The surface that this nanobody covered was a largely helical face of a post-transcriptional regulator from Halobacillus dabanensis. It included an acidic edge, a patch of aromatic and aliphatic side chains, a short polar loop and a second hydrophobic patch shared between helices. All structures here were predicted, and every change in binding was a computer model's estimate from those structures, not a measurement.

Target sequence: MDRNTLAYYLEDLWSKGFKLSDEDVQFIYFGKNSTNATEWKTIIALRMTLKIQKSFDPSFFISVLEYVSSPHIKQKRQAYEAIESRLSIAETTNH

Starting nanobody sequence: QVQLVESGGGLVQPGGSLRLSCAASGFDFSRADVGWYRQAPGKQRELVARFYLSIMASYADSVKGRFTISGDNAKNTVYLQMNSLKPEDTAVYYCNAKTSDFLTNSRRYDYWGQGTQVTVSS

Backbone model:
């Protein structure tokens, strides 16, 4: 199994005790397809959603996915840096 | 101030229909994860239907084919159409909305209405 696929990542989450419902998984694939996101961008958006929100939050996931789906982001490090930079700005404006 | 107000509950005979409404003020349902939950006496609250950002609906097995969730973005309202009602559908029905937005608000918000009673009895 290719370790860089969304399917592998979801199986890995399940084996580690992250219990995403079937409906959550369906929504993740819907989001990937609607934004034309790559596998690795989808994984990053999901990973960051789980890290920040401590659970699967569909509205947060979609907004991160839309943000990193920019064609200007071509590497994983760029995606993580973009997300972390935007979080710093959002914290400043969320009094 | 955010407020969720459920309505449309009542007493109905088996086989009947009801439409529940959940009207929101202070936030936008179209960007929220909306759920209808129910709680019968002596039981735990259970998810009945979920509306992912007004796009994708899902249902508990016990209500599939009988209940339909829908929305009216202009009225900022989500509906639960309940057909072919059974005595086991008797419960207080609650509207729930969860939202957060990476770009505008990183905080997670979780709002509940006060509930509306549905009673299915002869």
């Amino acid at each position: 199994m290719d370790r860089n696929t969304l399917a592998y990542y979801l199986e890995d989450l399940w084996s580690k005790g992250f219990k995403l419902s079937d409906e959550d998984v369906q929504f993740i694939y819907f989001g990937k397809n609607s934004t034309n996101a790559t596998e690795w961008k989808t994984i990053i958006a999901l990973r960051m959603t789980l890290k920040i929100q401590k659970s699967f939050d569909p509205s947060f996931f979609i907004s991160v996915l839309e943000y990193v789906s920019s064609p200007h982001i071509k590497q994983k490090r760029q995606a993580y840096e973009a997300i972390e930079s935007r979080l710093s700005i959002a914290e400043t404006t969320n009094h | 101030q955010v407020q969720l107000v459920e309505s449309g509950g009542g007493l109905v005979q088996p086989g009947g229909s009801l439409r529940l409404s959940c009207a929101a003020s202070g936030f936008d349902f179209s960007r929220a994860d909306v759920g209808w939950y129910r709680q019968a006496p002596g039981k735990q609250r259970e998810l009945v239907a979920r509306f992912y950002l007004s796009i994708m609906a899902s249902y508990a097995d016990s209500v599939k084919g009988r209940f339909t969730i829908s929305g009216d973005n202009a009225k900022n309202t989500v509906y639960l159409q309940m057909n072919s009602l059974k005595p086991e559908d008797t419960a207080v029905y609650y509207c729930n909305a969860k939202t957060s937005d990476f770009l505008t608000n990183s905080r997670r918000y979780d709002y509940w209405g006060q509930g509306t009673q549905v009673t299915v009895s002869s």

Residues were numbered sequentially along each chain, without an antibody numbering scheme. In the starting complex, the binder's CDR2 lay across target E23, D24, F27, F30 and P58. CDR3 ran from the target loop at S55 and D57 to the patch around F60, Y67 and L87, where binder F102 settled. Each mutant carried one or more substitutions in the binder and was compared with the parent, meaning the best design up to that point.

The first mutant, S58->T in CDR2, ranked about level with the parent. Serine had rested against target E23, and threonine, which keeps the hydroxyl and adds a methyl group, did the same. Binder Y52 lost its hydrogen bond to the backbone of target D24 at no evident cost, and the parent was retained.

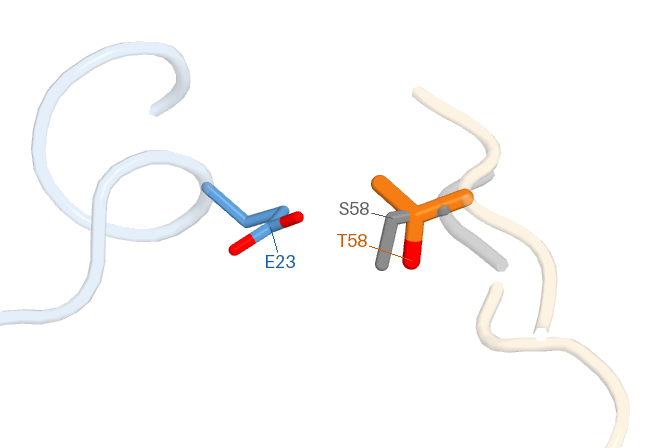
S58->T beside target E23, with the old side chain in gray, the new one in orange and target residues in blue. Dashes in these pictures mark polar contacts in a single prediction; a bond that most other predictions lack is treated as absent in the text.

With M56->S, also in CDR2, predicted binding was much weaker. The long, flexible methionine had lain against target E23, Q26 and F27, whereas the serine mutant could not be placed on the target with confidence. A short, polar side chain probably could neither reach across those residues nor cover the phenyl ring.

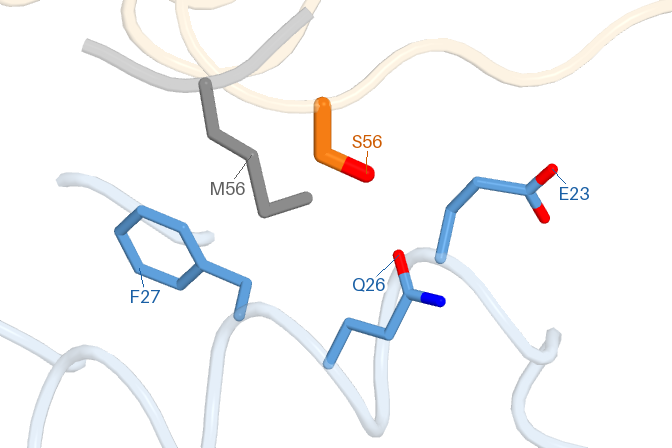
M56->S with target E23, Q26 and F27.

R107->Y in CDR3 ranked lower. The arginine had only grazed N94 and H95 at the target's C-terminus, yet the tyrosine mutant had no reliable docking position. Such faint contacts did not explain the loss, although arginine's charge or its influence on the loop's shape may have mattered.

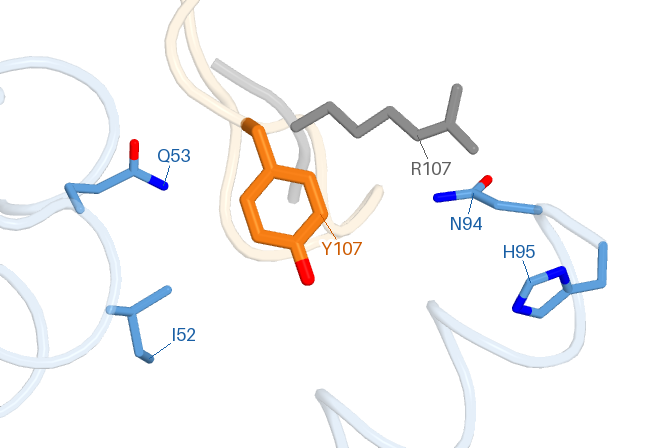
R107->Y near target I52, Q53, N94 and H95.

The L53->S mutant was less likely to bind, by the model. This CDR2 leucine had nestled among target F27, P58, S59 and I62, and with serine the arrangement of the complex became uncertain. The site was mostly nonpolar, so a small hydroxyl-bearing side chain was presumably a poor replacement for hydrocarbon.

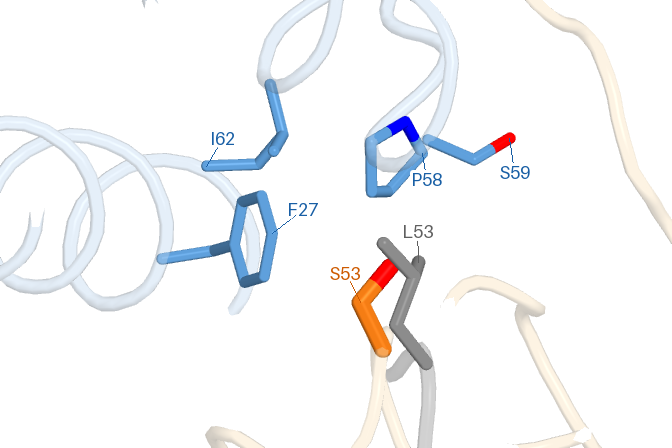
L53->S among target F27, P58, S59 and I62.

S106->T in CDR3 made predicted binding stronger. Serine had offered a hydrogen bond from its backbone to target Q53. Threonine preserved that bond and also packed against target I52 and F60, suggesting that its extra methyl group reached nonpolar surface that serine had left unused. This mutant became the parent.

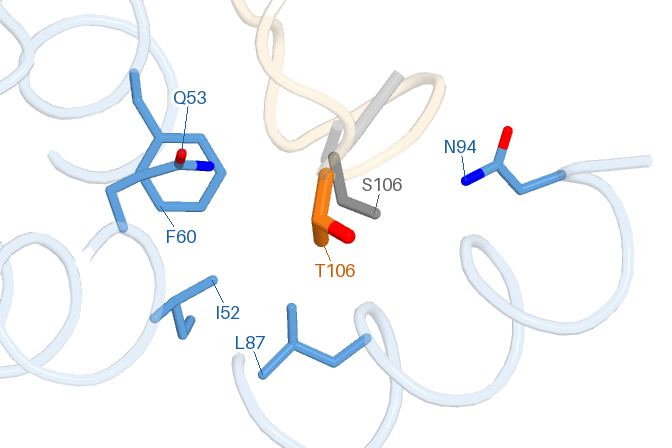
S106->T with target I52, Q53, F60, L87 and N94.

Y52->E in CDR2 ranked far lower. Tyrosine had contacted target E23, D24, F27 and P58, and had hydrogen-bonded to both the side chain and the backbone of D24. The glutamate mutant yielded no trustworthy complex. It probably suffered both from losing the ring that covered F27 and P58 and from bringing a negative charge toward two acidic target residues.

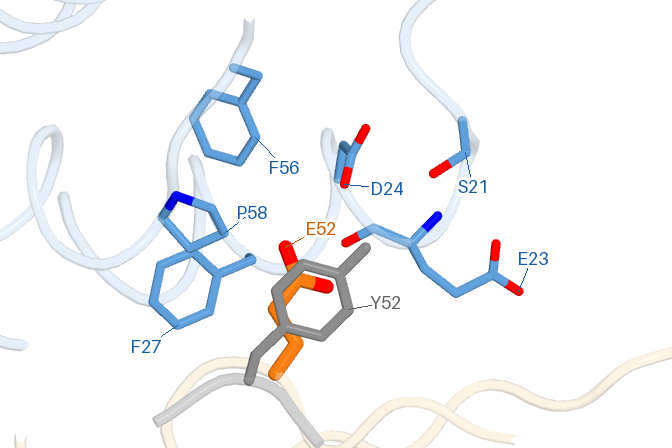
Y52->E laid onto the parent's pose, with target residues including E23, D24, F27 and P58.

The double mutant L53->V/T99->V was more likely to bind, by the model. At position 53, valine kept the leucine's contacts with target F27, P58, S59 and I62, while CDR3 position 99 only brushed target S59 both before and after. Nearby, binder I55 gained contact with target F27 and I62, and binder M56 with target F30. Binder Y52 let go of target D24, and binder S58 drew back from target E23.

One reading was that a smaller but still hydrophobic residue at 53 let CDR2 settle onto the nonpolar patch, which would fit the earlier loss with serine. Neither substitution was tested alone, however, so neither could be given the credit. Both passed into the new parent.

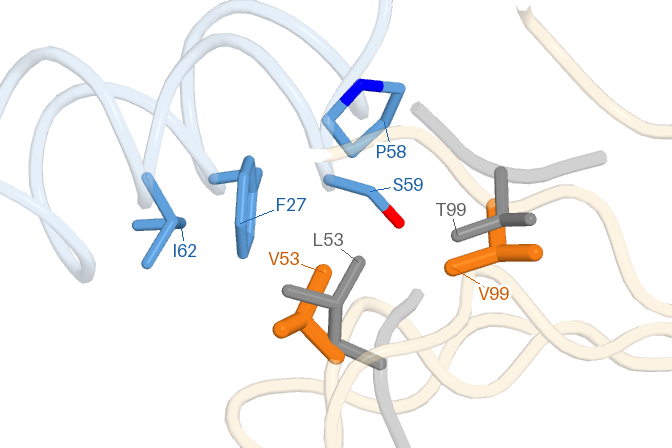
The L53->V/T99->V mutant with target F27, P58, S59 and I62.

Predicted binding was essentially unchanged by I55->L/T104->L. In CDR2, leucine touched the same target residues as isoleucine had, F27, F30 and I62, while CDR3 position 104 made no lasting contact with either side chain. Binder Y52 regained a hydrogen bond to target D24, but binder M56 lost target F30 and binder T106 lost target F60. These shifts may have offset one another, and the pair was not kept.

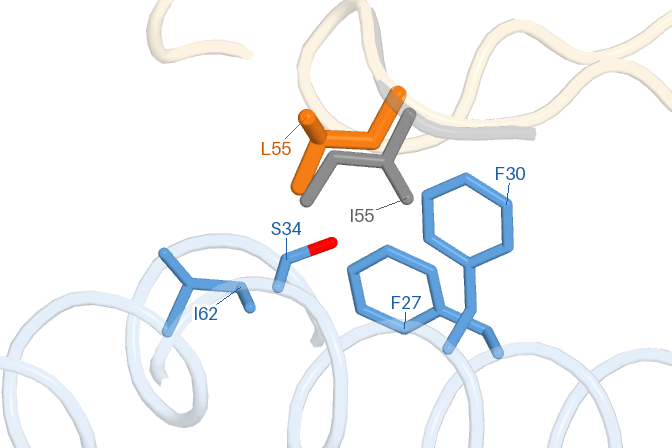
I55->L with target F27, F30, S34 and I62.

Y52->V left the nanobody less likely to bind, by the model. Valine still touched target F27 and P58, as tyrosine had, and target E23 even gained a salt bridge with binder R50 and a hydrogen bond with binder S58. The contacts alone therefore did not account for the drop. A broad ring plausibly covered this site better than a small branched group, with the glutamate tried earlier adding the further penalty of charge.

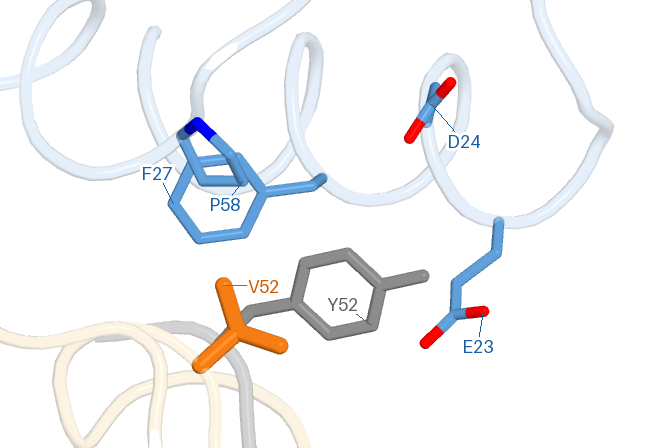
Y52->V with target E23, D24, F27 and P58.

For I55->T, the ranking hardly moved. Isoleucine had reached target F27, F30 and I62, but threonine reached only F30. Binder V53 also lost target I62, and binder M56 lost target F30. Meanwhile, binder Y52 returned to target D24 and hydrogen-bonded to its side chain and backbone. CDR2 seemed able to trade some hydrophobic packing for polar contacts, and the parent stayed as it was.

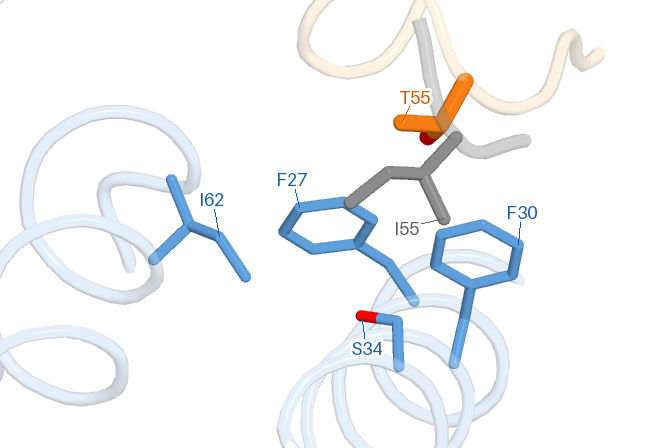
I55->T with target F27, F30, S34 and I62.

R50->K/D101->T gave much weaker predicted binding. The CDR2 arginine had lain just within reach of target D24 and P58, and lysine made no steady contact. At CDR3 position 101, aspartate and threonine alike only skimmed target F60 and S63. Binder S100 gained a backbone-to-backbone hydrogen bond with target F60, but binder D33 came close to target D57, pairing two negative charges. That repulsion may have contributed, although the small direct changes explained little of so large a loss, and the two substitutions could not be separated.

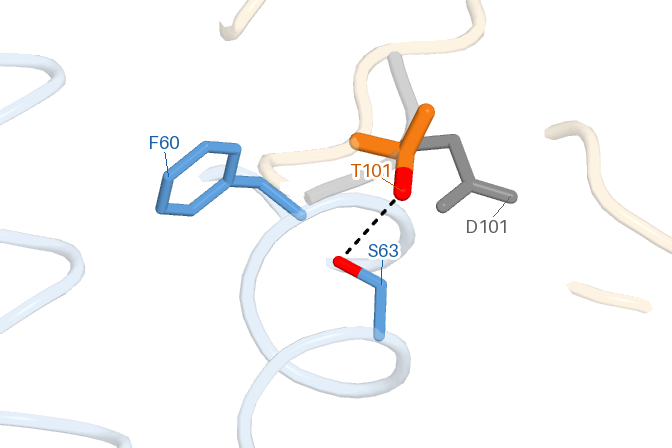
D101->T with target F60 and S63.

The mutant S58->A/L103->Q ranked far below the parent. Position 58 had little contact with target E23 as either serine or alanine. In CDR3, leucine had packed against target Y67 and R86. Glutamine kept the Y67 contact and the hydrogen bond from its own backbone to R86, and added one to the backbone of target S63, but it no longer packed against R86. Binder D33 again approached the like-charged target D57. Lost nonpolar packing and charge repulsion were both plausible causes, and neither substitution could be blamed alone.

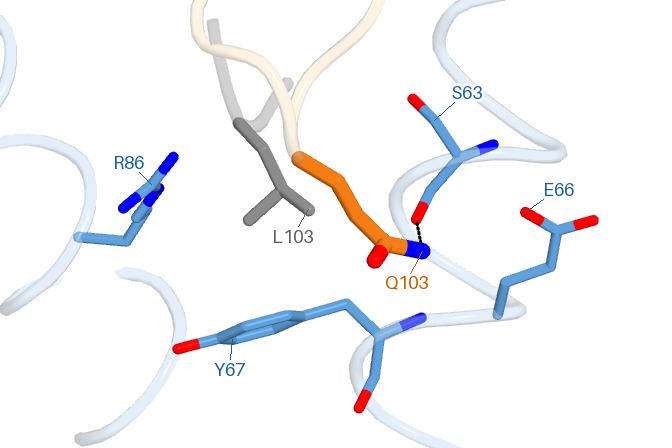
L103->Q with target S63, E66, Y67 and R86.

Y52->E, repeated on the current parent, made the nanobody much less likely to bind, by the model. Here tyrosine had packed against target F27 and P58 without bonding to D24, and glutamate again left the complex without a dependable pose. Lost hydrogen bonds to D24 were thus unlikely to be the whole explanation, which pointed back to the missing ring and the acidic surroundings.

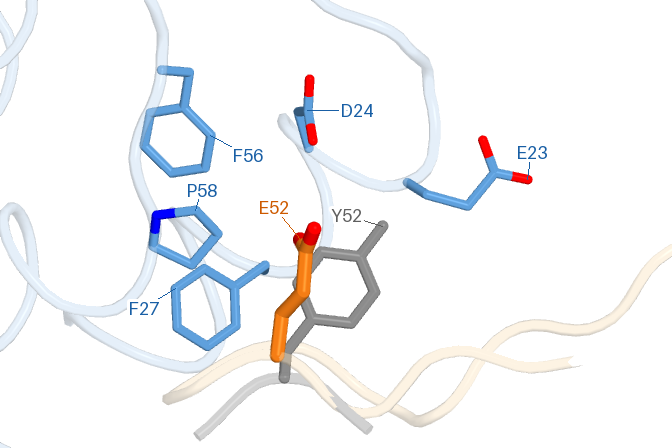
Y52->E laid onto the parent's pose, with target E23, D24, F27, F56 and P58.

After S100->N in CDR3, predicted binding was weaker. Serine had hydrogen-bonded to target D57 and rested against target F60. Asparagine kept both interactions and added packing on D57, a hydrogen bond to target Q53 and a backbone-to-backbone bond with F60. However, binder T106 lost its backbone bond to Q53, and binder R108 lost the salt bridge it made with D57 in this parent. The larger side chain appeared to win its contacts at the expense of its neighbors.

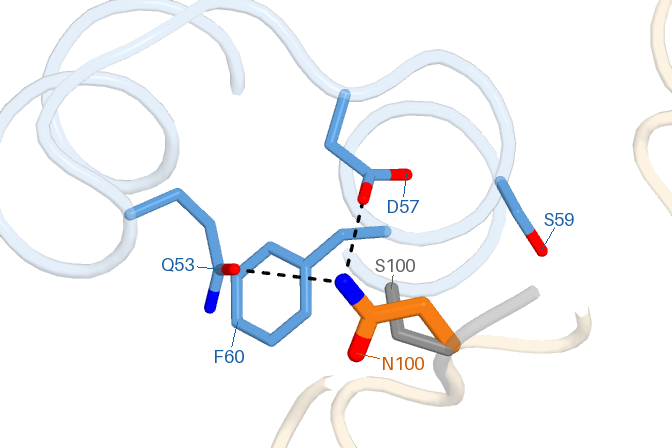
S100->N with target Q53, D57, S59 and F60.

R108->W, further along CDR3, ranked lower. Arginine had paired its positive charge with target D57, which the neutral tryptophan scarcely touched. Binder T106 also lost its backbone bond to target Q53 and its packing on target F60. New contacts from binder S100 to the backbone of target F60 and from binder N105 to target A90 did not make up the difference. This polar target loop probably suited a flexible, charged hydrogen-bond donor better than a bulky ring.

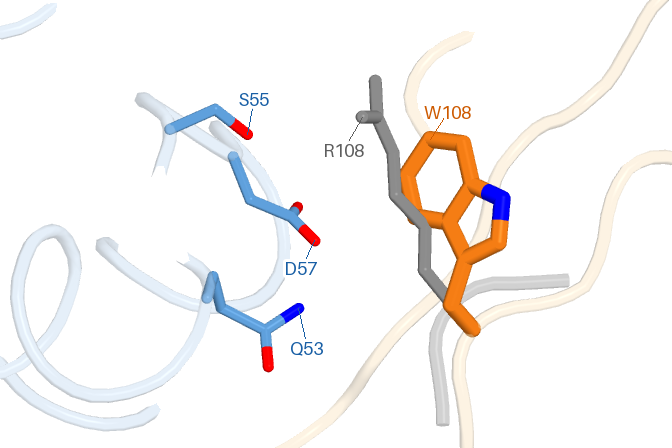
R108->W with target Q53, S55 and D57.

I55->L on its own was about as likely to bind as the parent, by the model. Leucine held on to target F27 and F30, but both it and binder V53 lost touch with target I62. Binder Y52 gained a hydrogen bond to target D24, and binder S58 leaned against target E23. As with threonine, position 55 tolerated the change without benefiting, so isoleucine remained.

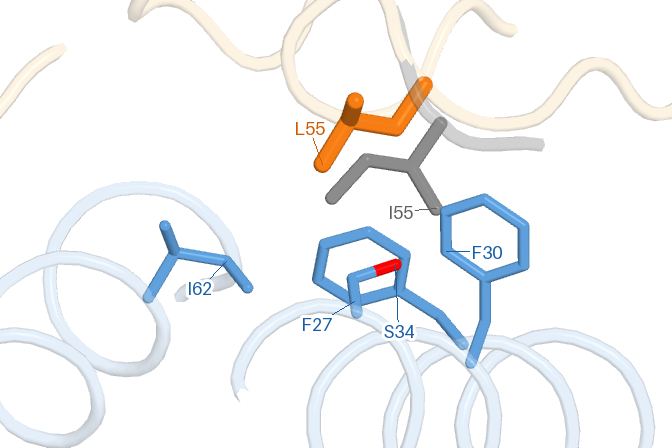
I55->L with target F27, F30, S34 and I62.

F29->L in CDR1 ranked higher. Neither phenylalanine nor leucine made sustained contact with the target. The differences appeared in CDR3, where binder R108 gained packing against target Q53 and a hydrogen bond to target S55. The substitution may have altered how the loops sat on the nanobody's core, but the contacts did not reveal a mechanism. It was carried forward.

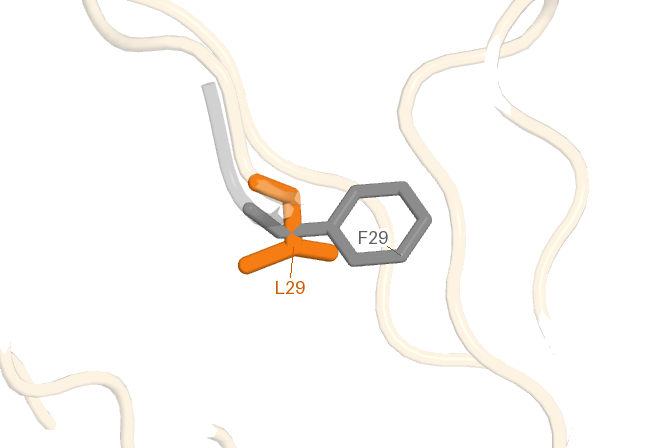
F29->L, with no target residue close enough to be drawn.

That last mutant, F29->L/L53->V/T99->V/S106->T relative to the start, was the best design overall. Its predicted binding was much stronger than that of the starting nanobody, although the modelled interface was only moderately confident.

Final nanobody sequence: QVQLVESGGGLVQPGGSLRLSCAASGFDLSRADVGWYRQAPGKQRELVARFYVSIMASYADSVKGRFTISGDNAKNTVYLQMNSLKPEDTAVYYCNAKVSDFLTNTRRYDYWGQGTQVTVSS

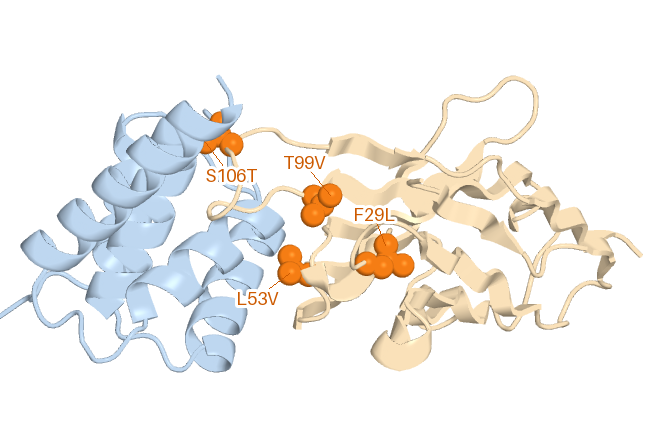
The whole final complex, with the target in pale blue, the binder in pale orange and the side chains that differ from the start as orange spheres.

Taken together, the predictions favored a binder that covered both hydrophobic patches and complemented the polar loop. Over target F27, F30, P58 and I62, they favored an aromatic ring at binder position 52, an aliphatic residue such as valine at 53 and a long nonpolar side chain such as methionine at 56, while 55 accepted isoleucine, leucine or threonine. On the other patch, binder F102 contacted target F60, V64, Y67, I83 and L87, and binder L103 lay against target Y67 and R86, although F102 was never varied and L103 was changed only in a pair. Around the target loop, the preferred residues were a small serine at 100, threonine at 106 to reach target I52 and F60, and arginine at 108 beside target Q53, S55 and D57. Leucine at 29 and arginine at 107 were also favored despite making little or no contact.

The predictions disfavored serine in place of the hydrophobic residues at 53 and 56, an acidic or small side chain at 52, and the larger replacements tried at 100 and 108. More tentatively, they argued against bringing binder D33 close to target D57, and against adding a hydrogen bond where it displaced the contacts of neighboring residues.